Side-chain substitutions in a minibinder against an AsnC family transcriptional regulator

A tyrosine projects from a helix at this site on the target, a bacterial transcriptional regulator of the AsnC family. Beside the helix runs a strand bearing a lysine and a phenylalanine. The starting design, a 74-residue minibinder, pairs its first strand with that strand and lays its helix against the target's. All structures and binding effects described here come from computation, and none is an experimental result.

Target sequence: MQDKLDAVDREILRMLEKDAKTVVKTMAERLKMTKTPIYERIRRLEQEGVIKQYTAIVAKEMVEASITVFSFVSLEAQKGHLMDNFLSSVKALDEVVECFVVGGEFDFLLKVVVKDLNAYYDFAKTSIASLPNIGAVKSAFVLHEVKDETAFPLL

Starting binder sequence: GKDDKEQYVELYEDKNGNFKIYVAYESKDGKEHSYSKNYKKEQDEKTRKVLVAALHAALDEKDGEKAEQILKDN

In silico complex, binder last:
Amino acid sequence: MQDKLDAVDREILRMLEKDAKTVVKTMAERLKMTKTPIYERIRRLEQEGVIKQYTAIVAKEMVEASITVFSFVSLEAQKGHLMDNFLSSVKALDEVVECFVVGGEFDFLLKVVVKDLNAYYDFAKTSIASLPNIGAVKSAFVLHEVKDETAFPLL
Amino acid sequence: GKDDKEQYVELYEDKNGNFKIYVAYESKDGKEHSYSKNYKKEQDEKTRKVLVAALHAALDEKDGEKAEQILKDN
Repeated sequence: MQDKLDAVDREILRMLEKDAKTVVKTMAERLKMTKTPIYERIRRLEQEGVIKQYTAIVAKEMVEASITVFSFVSLEAQKGHLMDNFLSSVKALDEVVECFVVGGEFDFLLKVVVKDLNAYYDFAKTSIASLPNIGAVKSAFVLHEVKDETAFPLL
Repeated sequence: GKDDKEQYVELYEDKNGNFKIYVAYESKDGKEHSYSKNYKKEQDEKTRKVLVAALHAALDEKDGEKAEQILKDN
């Protein structure tokens, strides 16, 4: 497979991941380029889907209280269509901000964000444990956030 | 501060809807404590209030001893 990302593309991506409002003038100065080829590269990266979207990261604690819980879920039967049914159900749950298929004792890891412990209890019972084919649900409550990096480390 | 530091809390639910809550903490004197209690599948408001109260004591108040006592009493 041909990889079309060059070193300039990668540096533009690093700058945008750290600050999406980085002005093209600053990029041009750092890369020792004029602005036009940088605009063209950004447009291409957007069109090709390398840049999926631009979004704001909100400090939810300044807007409203919330808690984060990691829910580990196992299924009773690990058949393909039953796995797909679970994934479709989870994709519809606004409280689930991330979902991973994992190996080991559990099949899935969910990052769940809700307003309080009552809301989590309701969510776990009515939205997860009630789904067909659920084996076990283990909830690990986040004590504090030690590190939260949004930028992808480009090696 | 000069306080109890870390509380560990886990809520486990099996395929039959039975619960286990596990709390572990270190008291002021450095002794480690842990406590778990199992609850059968039950969708009554009393069980919910007990579990939420214990979780609140452990996580929000950072008081594992209070959480343990709530579970022991209920």

Substitutions are always in the binder, and each variant is compared with the current lead, initially the starting design.

1. Once Phe19Ser is made, the predicted interaction with the target is strengthened. Phe19, on the binder's second strand, rests against target Tyr121 and Lys125, whereas serine only grazes Lys125. Binder Thr47 now meets Tyr121, while Val9 draws away from target Phe141. Removing the ring may give the binder's helix room to settle around the tyrosine. This variant becomes the current lead.

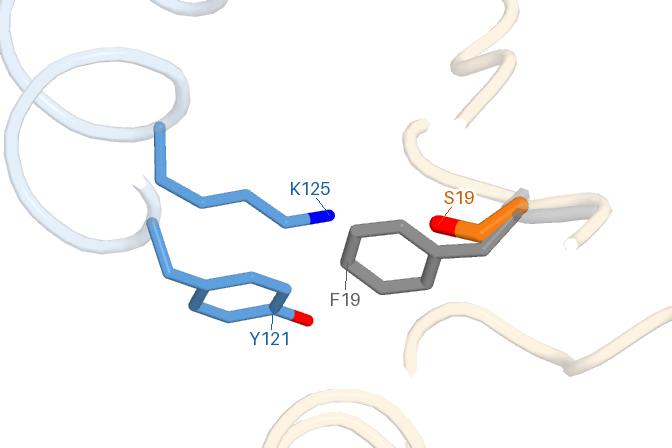
Phe19Ser beside target Tyr121 and Lys125, with the old side chain in gray, the new one in orange and target residues in blue. Dashes in these pictures mark polar contacts in a single prediction; a bond that most other predictions lack is treated as absent in the text.

2. If the binder is edited by Thr47Asp/Arg48Gln, it is expected to bind much less strongly. Both helix residues originally lean on target Tyr121, and Arg48 also hydrogen-bonds to target Asn118 and forms a salt bridge with Asp122. Asp47 makes no lasting contact, Gln48 hardly reaches Tyr121, and binder Asp44 loses that ring too. New first-strand contacts do not compensate. A more negative helix probably suits Asp122 poorly, though the substitutions are not separated here. Neither is kept.

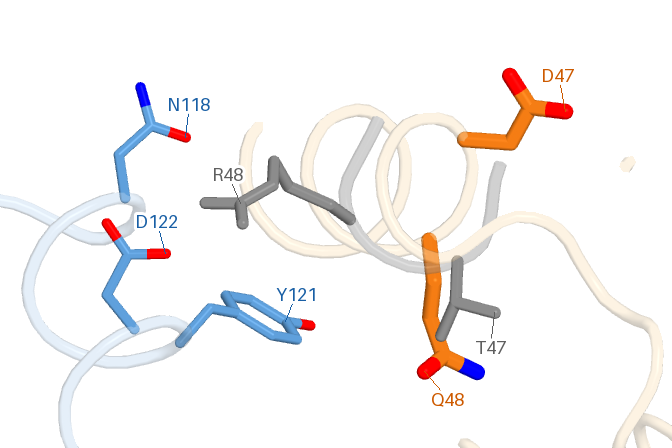
Thr47Asp/Arg48Gln with target Asn118, Tyr121 and Asp122.

3. Variant Leu55Phe gives roughly equal predicted affinity. Either side chain at this helix position lies against target Leu117 and Phe141, so this hydrophobic patch seems to accept both shapes. Added packing of binder Val9 on Phe141 and Leu51 on Leu117 brings no clear benefit, and the current lead stands.

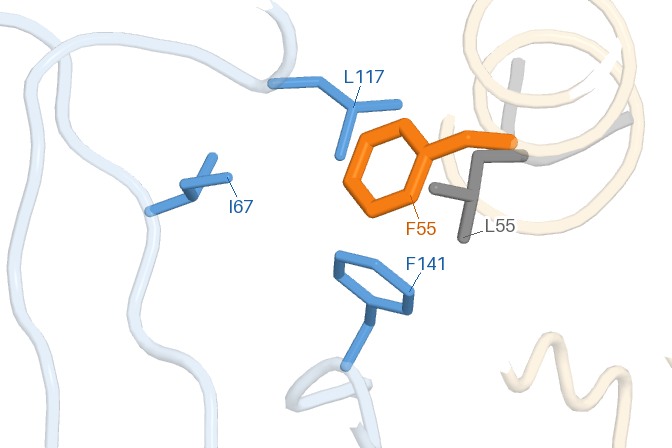
Leu55Phe with target Ile67, Leu117 and Phe141.

4. Following Val9Leu, the binder is predicted to bind about as tightly as the current lead. Valine, on the first strand, only skims target Ser139, Ala140 and Phe141. Leucine packs against Phe141 and gains a backbone hydrogen bond to it, but binder Thr47 loses target Tyr121. The changes may offset each other, and valine stays.

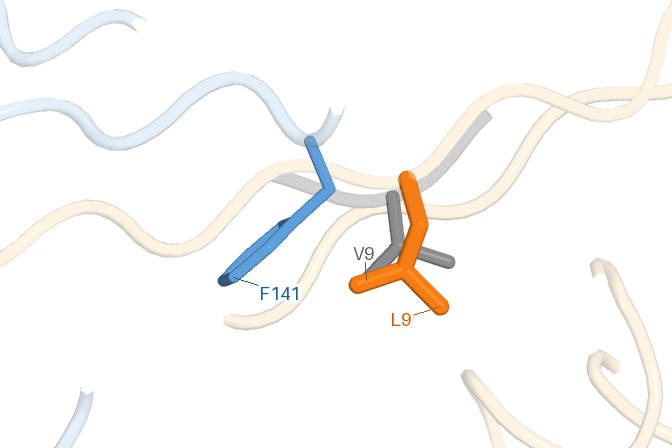
Val9Leu next to target Phe141.

5. Lys15Tyr appears to impair modelled binding severely. This loop lysine lies against target Glu76 and Gly135, with a salt bridge to the former and a backbone hydrogen bond to the latter. The tyrosine variant cannot be placed reliably on the target, so its contacts are unknown. Loss of the charge pair is a plausible cause, and lysine is retained.

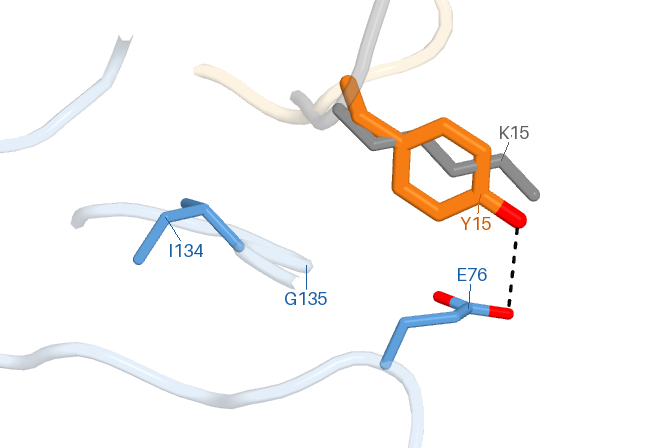
Lys15Tyr with target Glu76, Ile134 and Gly135.

6. In this binder, Val9Ser reduces predicted binding. Serine, like valine, makes only glancing contact with the target strand. Elsewhere, binder Leu59 gains target Phe141, while Asp44 loses its hydrogen bonds and packing with target Tyr121. Serine favors strands less than valine does, so the cost may arise indirectly, through the binder's own fold. The substitution is dropped.

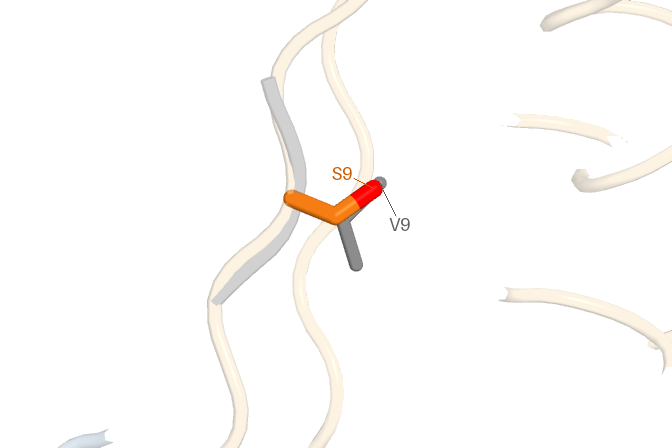
Val9Ser, with no target residue near enough to be drawn.

7. Once Glu10Thr/Leu11Lys is made, the computed interaction is badly undermined. In the current lead, Glu10 lies along target Lys138, and Leu11 touches target Tyr121 and Phe141 while pairing its backbone with Ser139. No dependable arrangement emerges for the variant. Putting a charge between aromatic rings and removing an acid beside a lysine could each be costly. Both are discarded.

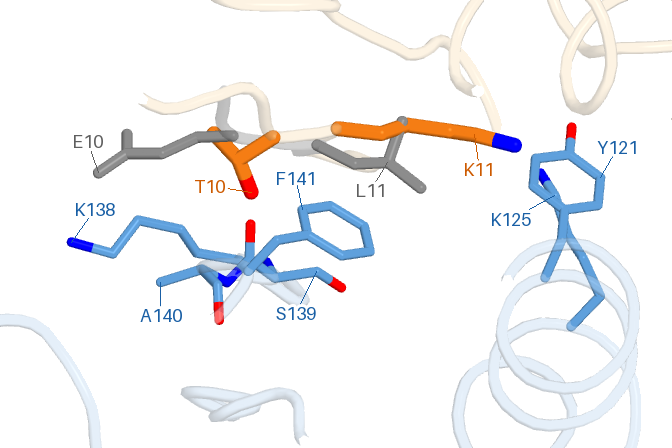
Glu10Thr/Leu11Lys laid onto the earlier design's pose, with target Tyr121, Lys125, Lys138, Ser139, Ala140 and Phe141.

8. With Leu59Ser, the binder is expected to bind about as strongly as before. The helix leucine rests on target Leu143, which serine scarcely reaches, and binder Leu51 picks up target Leu117. The Leu143 contact seems dispensable or easily offset. The current lead keeps leucine.

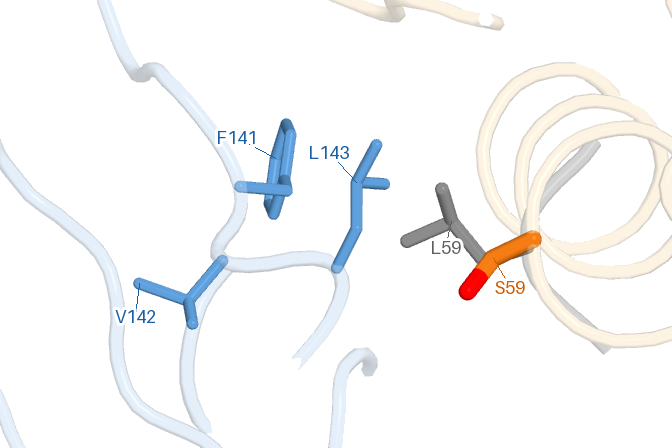
Leu59Ser with target Phe141, Val142 and Leu143.

9. Variant Glu10Leu gives a large loss in predicted affinity. Glutamate sits against target Lys138, with which it forms a salt bridge in the starting design. The leucine variant has no trustworthy placement, so new contacts cannot explain the result, but a hydrophobic chain is presumably a poor replacement for an acid beside this lysine. Glu10 stays.

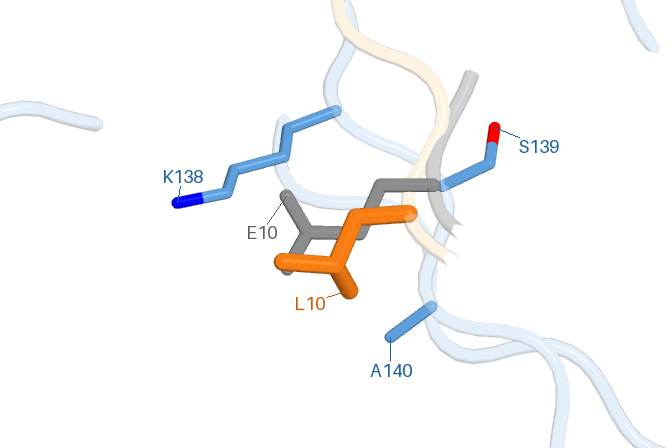
Glu10Leu with target Lys138, Ser139 and Ala140.

10. Following Glu13Ile, the binder is predicted to bind more tightly. This first-strand position gives up a salt bridge with target Lys125 but keeps its backbone hydrogen bond to Val137. Isoleucine nestles against target Ala124, Lys125 and Ala129. The backbone of binder Gly17 now bonds to Lys125, while binder Lys15 loses packing on target Glu76. Covering the alanines with a branched nonpolar side chain probably outweighs the lost charge pair. This variant becomes the current lead.

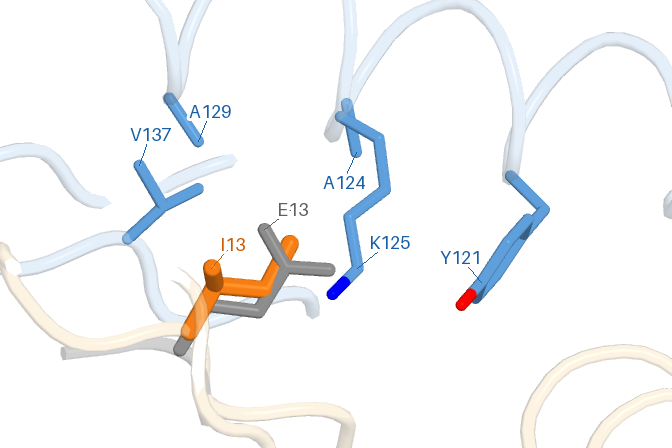
Glu13Ile with target Tyr121, Ala124, Lys125, Ala129 and Val137.

11. Leu55Phe, now alongside Ile13, appears to have essentially no effect on modelled binding. The ring takes over leucine's contacts with target Leu117 and Phe141, and binder Leu51 again gains Leu117. Extra bulk alone seems to add little here, and the variant is set aside.

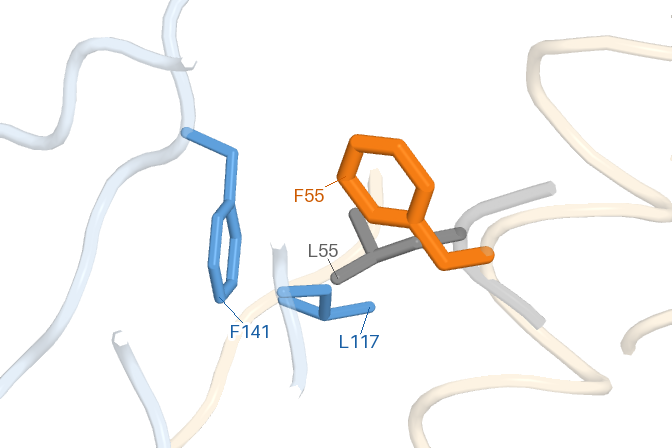
Leu55Phe against target Leu117 and Phe141.

12. In this binder, Glu6Val/Leu55Phe boosts predicted binding. Glu6, early in the first strand, has no stable target contact, and valine just brushes target Leu143. Phe55 keeps to target Leu117 and Phe141. Binder Val9 gains a backbone hydrogen bond with Phe141, Val52 reaches target Asn118, and Leu51 shifts from Phe141 to target Tyr121, while Leu11 leaves both rings. Comparison with variant 11 points to Glu6Val, at least when Phe55 is present. Its slight contact explains little, though valine may steady the strand. Both substitutions enter the current lead.

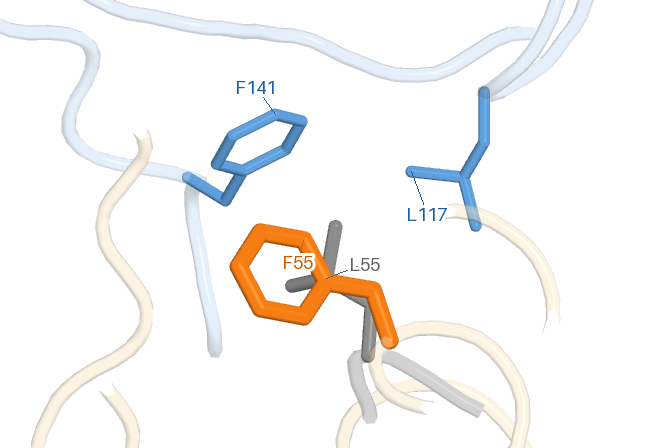
The Leu55Phe substitution of this pair, with target Leu117 and Phe141.

13. Once Val9Trp is made, the predicted interaction is weakened. Tryptophan still lies against target Phe141 but loses valine's backbone hydrogen bond to it. Binder Leu59 also leaves Phe141 and Val52 leaves target Asn118, although Leu11 gains contact with the target strand. The indole may be too bulky for close strand pairing, and Val9 is retained.

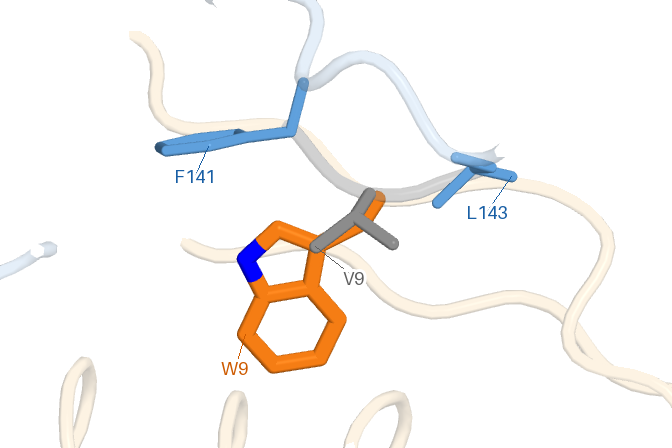
Val9Trp with target Phe141 and Leu143.

14. If the binder is edited by Glu10Lys/Tyr12Phe, it is expected to bind far less strongly. Phe12 preserves the tyrosine's packing on target Ala136 and Lys138. Lys10 loses both the packing and the salt bridge with Lys138, and only skims the residues beyond it. Repulsion between the lysines would fit the other losses at position 10, though a cost from Tyr12Phe cannot be excluded. Neither is kept.

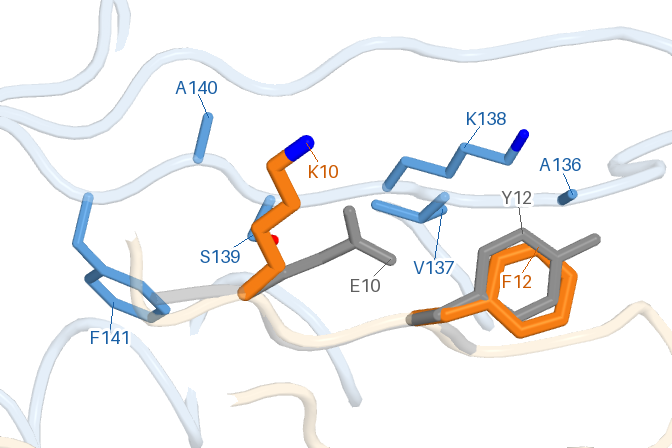
Glu10Lys/Tyr12Phe along the target strand from Ala136 to Phe141.

15. Variant Leu11Asn/Ile13Leu shows a steep drop in predicted affinity. The backbone hydrogen bonds to target Ser139 and Val137 survive, but Leu13 lacks isoleucine's packing on target Ala124, Lys125 and Ala129. Binder Gly17 and Ser19 lose their hydrogen bonds to Lys125, which pairs with binder Asp44 instead. Altered branching at 13 and a polar group near the aromatic rings at 11 may both contribute. The current lead is unchanged.

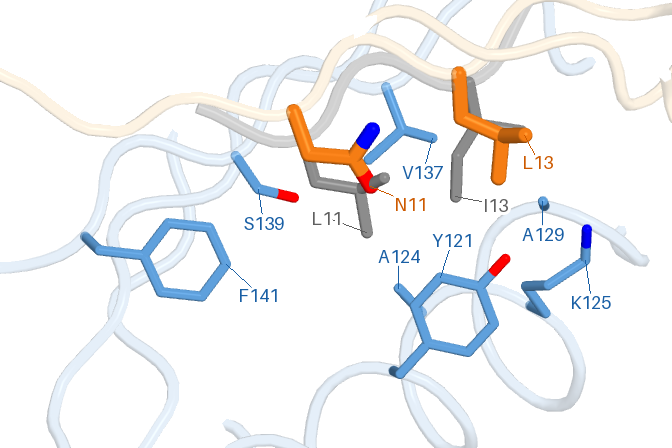
Leu11Asn/Ile13Leu with target Tyr121, Ala124, Lys125, Ala129, Val137, Ser139 and Phe141.

16. Following His56Arg, computed binding is about as tight as in the current lead. Histidine, on the helix, is at the fringe of target Leu117, and arginine adds only a marginal approach to Asn118. Neither engages the target firmly, which probably explains the tolerance. Histidine stays.

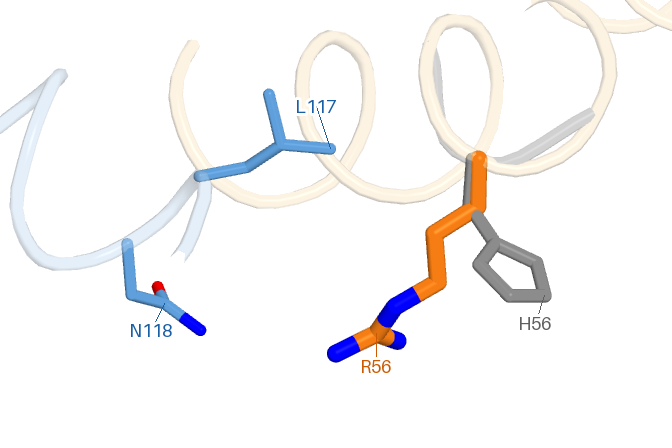
His56Arg near target Leu117 and Asn118.

17. Ile13Tyr appears to impair predicted binding. Tyrosine keeps the backbone bond and the packing on target Ala124, Lys125 and Ala129, and adds packing on Val137. However, Lys125 again trades its hydrogen bonds with binder Gly17 and Ser19 for a salt bridge with Asp44. The ring may fit less well than isoleucine despite touching more of the target. It is not carried forward.

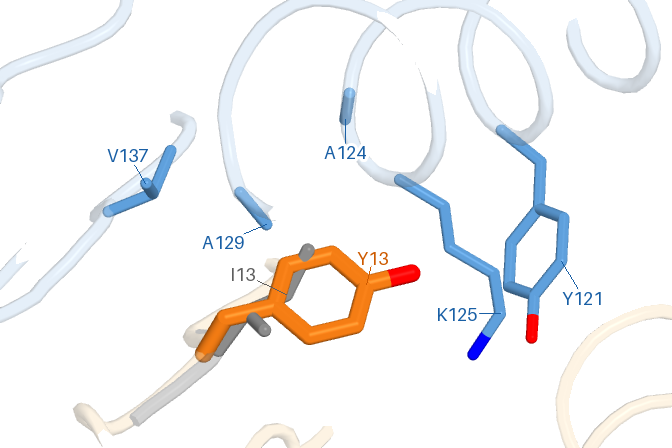
Ile13Tyr with target Tyr121, Ala124, Lys125, Ala129 and Val137.

18. In this binder, Asp14Ala does not appreciably alter predicted binding. Both residues, at the end of the first strand, merely graze target Gly135, and no other contact changes. The carboxylate seems to contribute little, and the current lead stands.

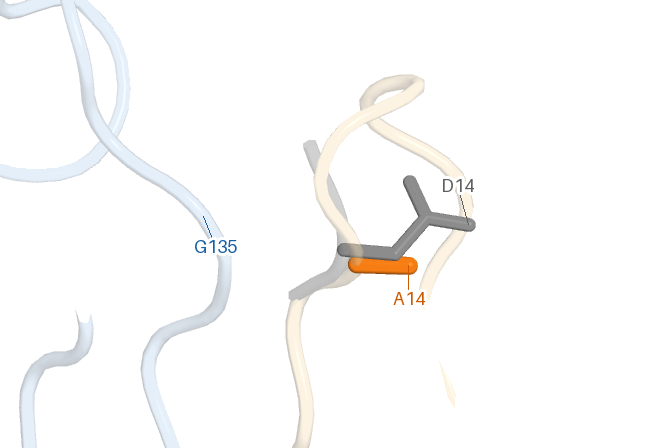
Asp14Ala beside target Gly135.

19. Once Ile13Tyr/Arg48Ala is made, the modelled interaction is greatly undermined. Tyr13 touches target Ala124, Ala129 and Val137 but no longer Lys125, which again leaves binder Gly17 and Ser19 for Asp44. Ala48 still meets target Tyr121 but loses arginine's hydrogen bond to Asn118 and salt bridge with Asp122. The loss exceeds that of Ile13Tyr alone, suggesting that these polar contacts matter. Both substitutions are discarded.

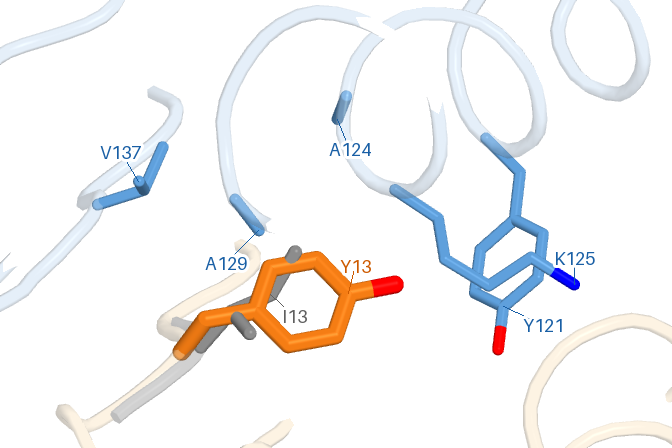
The Ile13Tyr substitution of this pair, with target Tyr121, Ala124, Lys125, Ala129 and Val137.

The best design overall is variant 12, which carries Glu6Val/Glu13Ile/Phe19Ser/Leu55Phe. Its predicted binding is far better than that of the starting design, and its interface is modelled with confidence.

Final binder sequence: GKDDKVQYVELYIDKNGNSKIYVAYESKDGKEHSYSKNYKKEQDEKTRKVLVAAFHAALDEKDGEKAEQILKDN

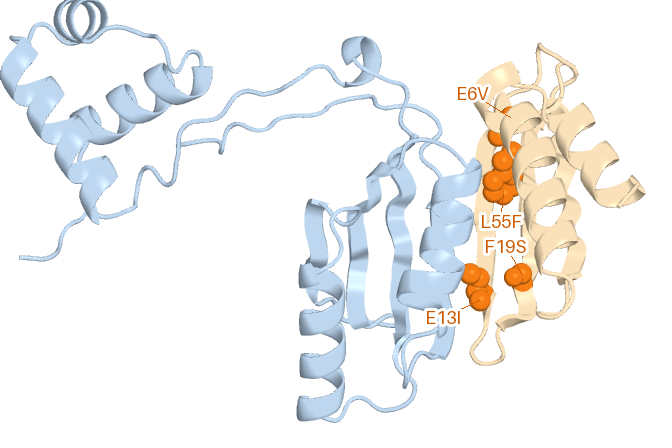
The final complex, with the target in pale blue, the binder in pale orange and side chains that differ from the start as orange spheres.

The predictions favor a binder that pairs its backbone at positions 9, 11, 13 and 15 with target Phe141, Ser139, Val137 and Gly135, and matches its side chains to each patch along the way. That means valine or leucine at 9, glutamate at 10 beside target Lys138, isoleucine at 13 against target Ala124 and Ala129, and lysine at 15 near target Glu76. Leu11 and Tyr12 are sensible to keep, though neither is varied alone.

Around target Tyr121, the models favor a small serine at 19 and close contact from helix positions 44, 47, 48 and 51, with Arg48 reaching target Asn118 and Asp122. Either leucine or phenylalanine at 55 covers target Leu117 and Phe141, and valine at 6 helps alongside Phe55. Positions 14, 56 and 59 tolerate the substitutions tried. The predictions disfavor serine or tryptophan at 9, tyrosine at 13 or 15, and every variant tried that removes Glu10 or Arg48 or puts a polar side chain at 11.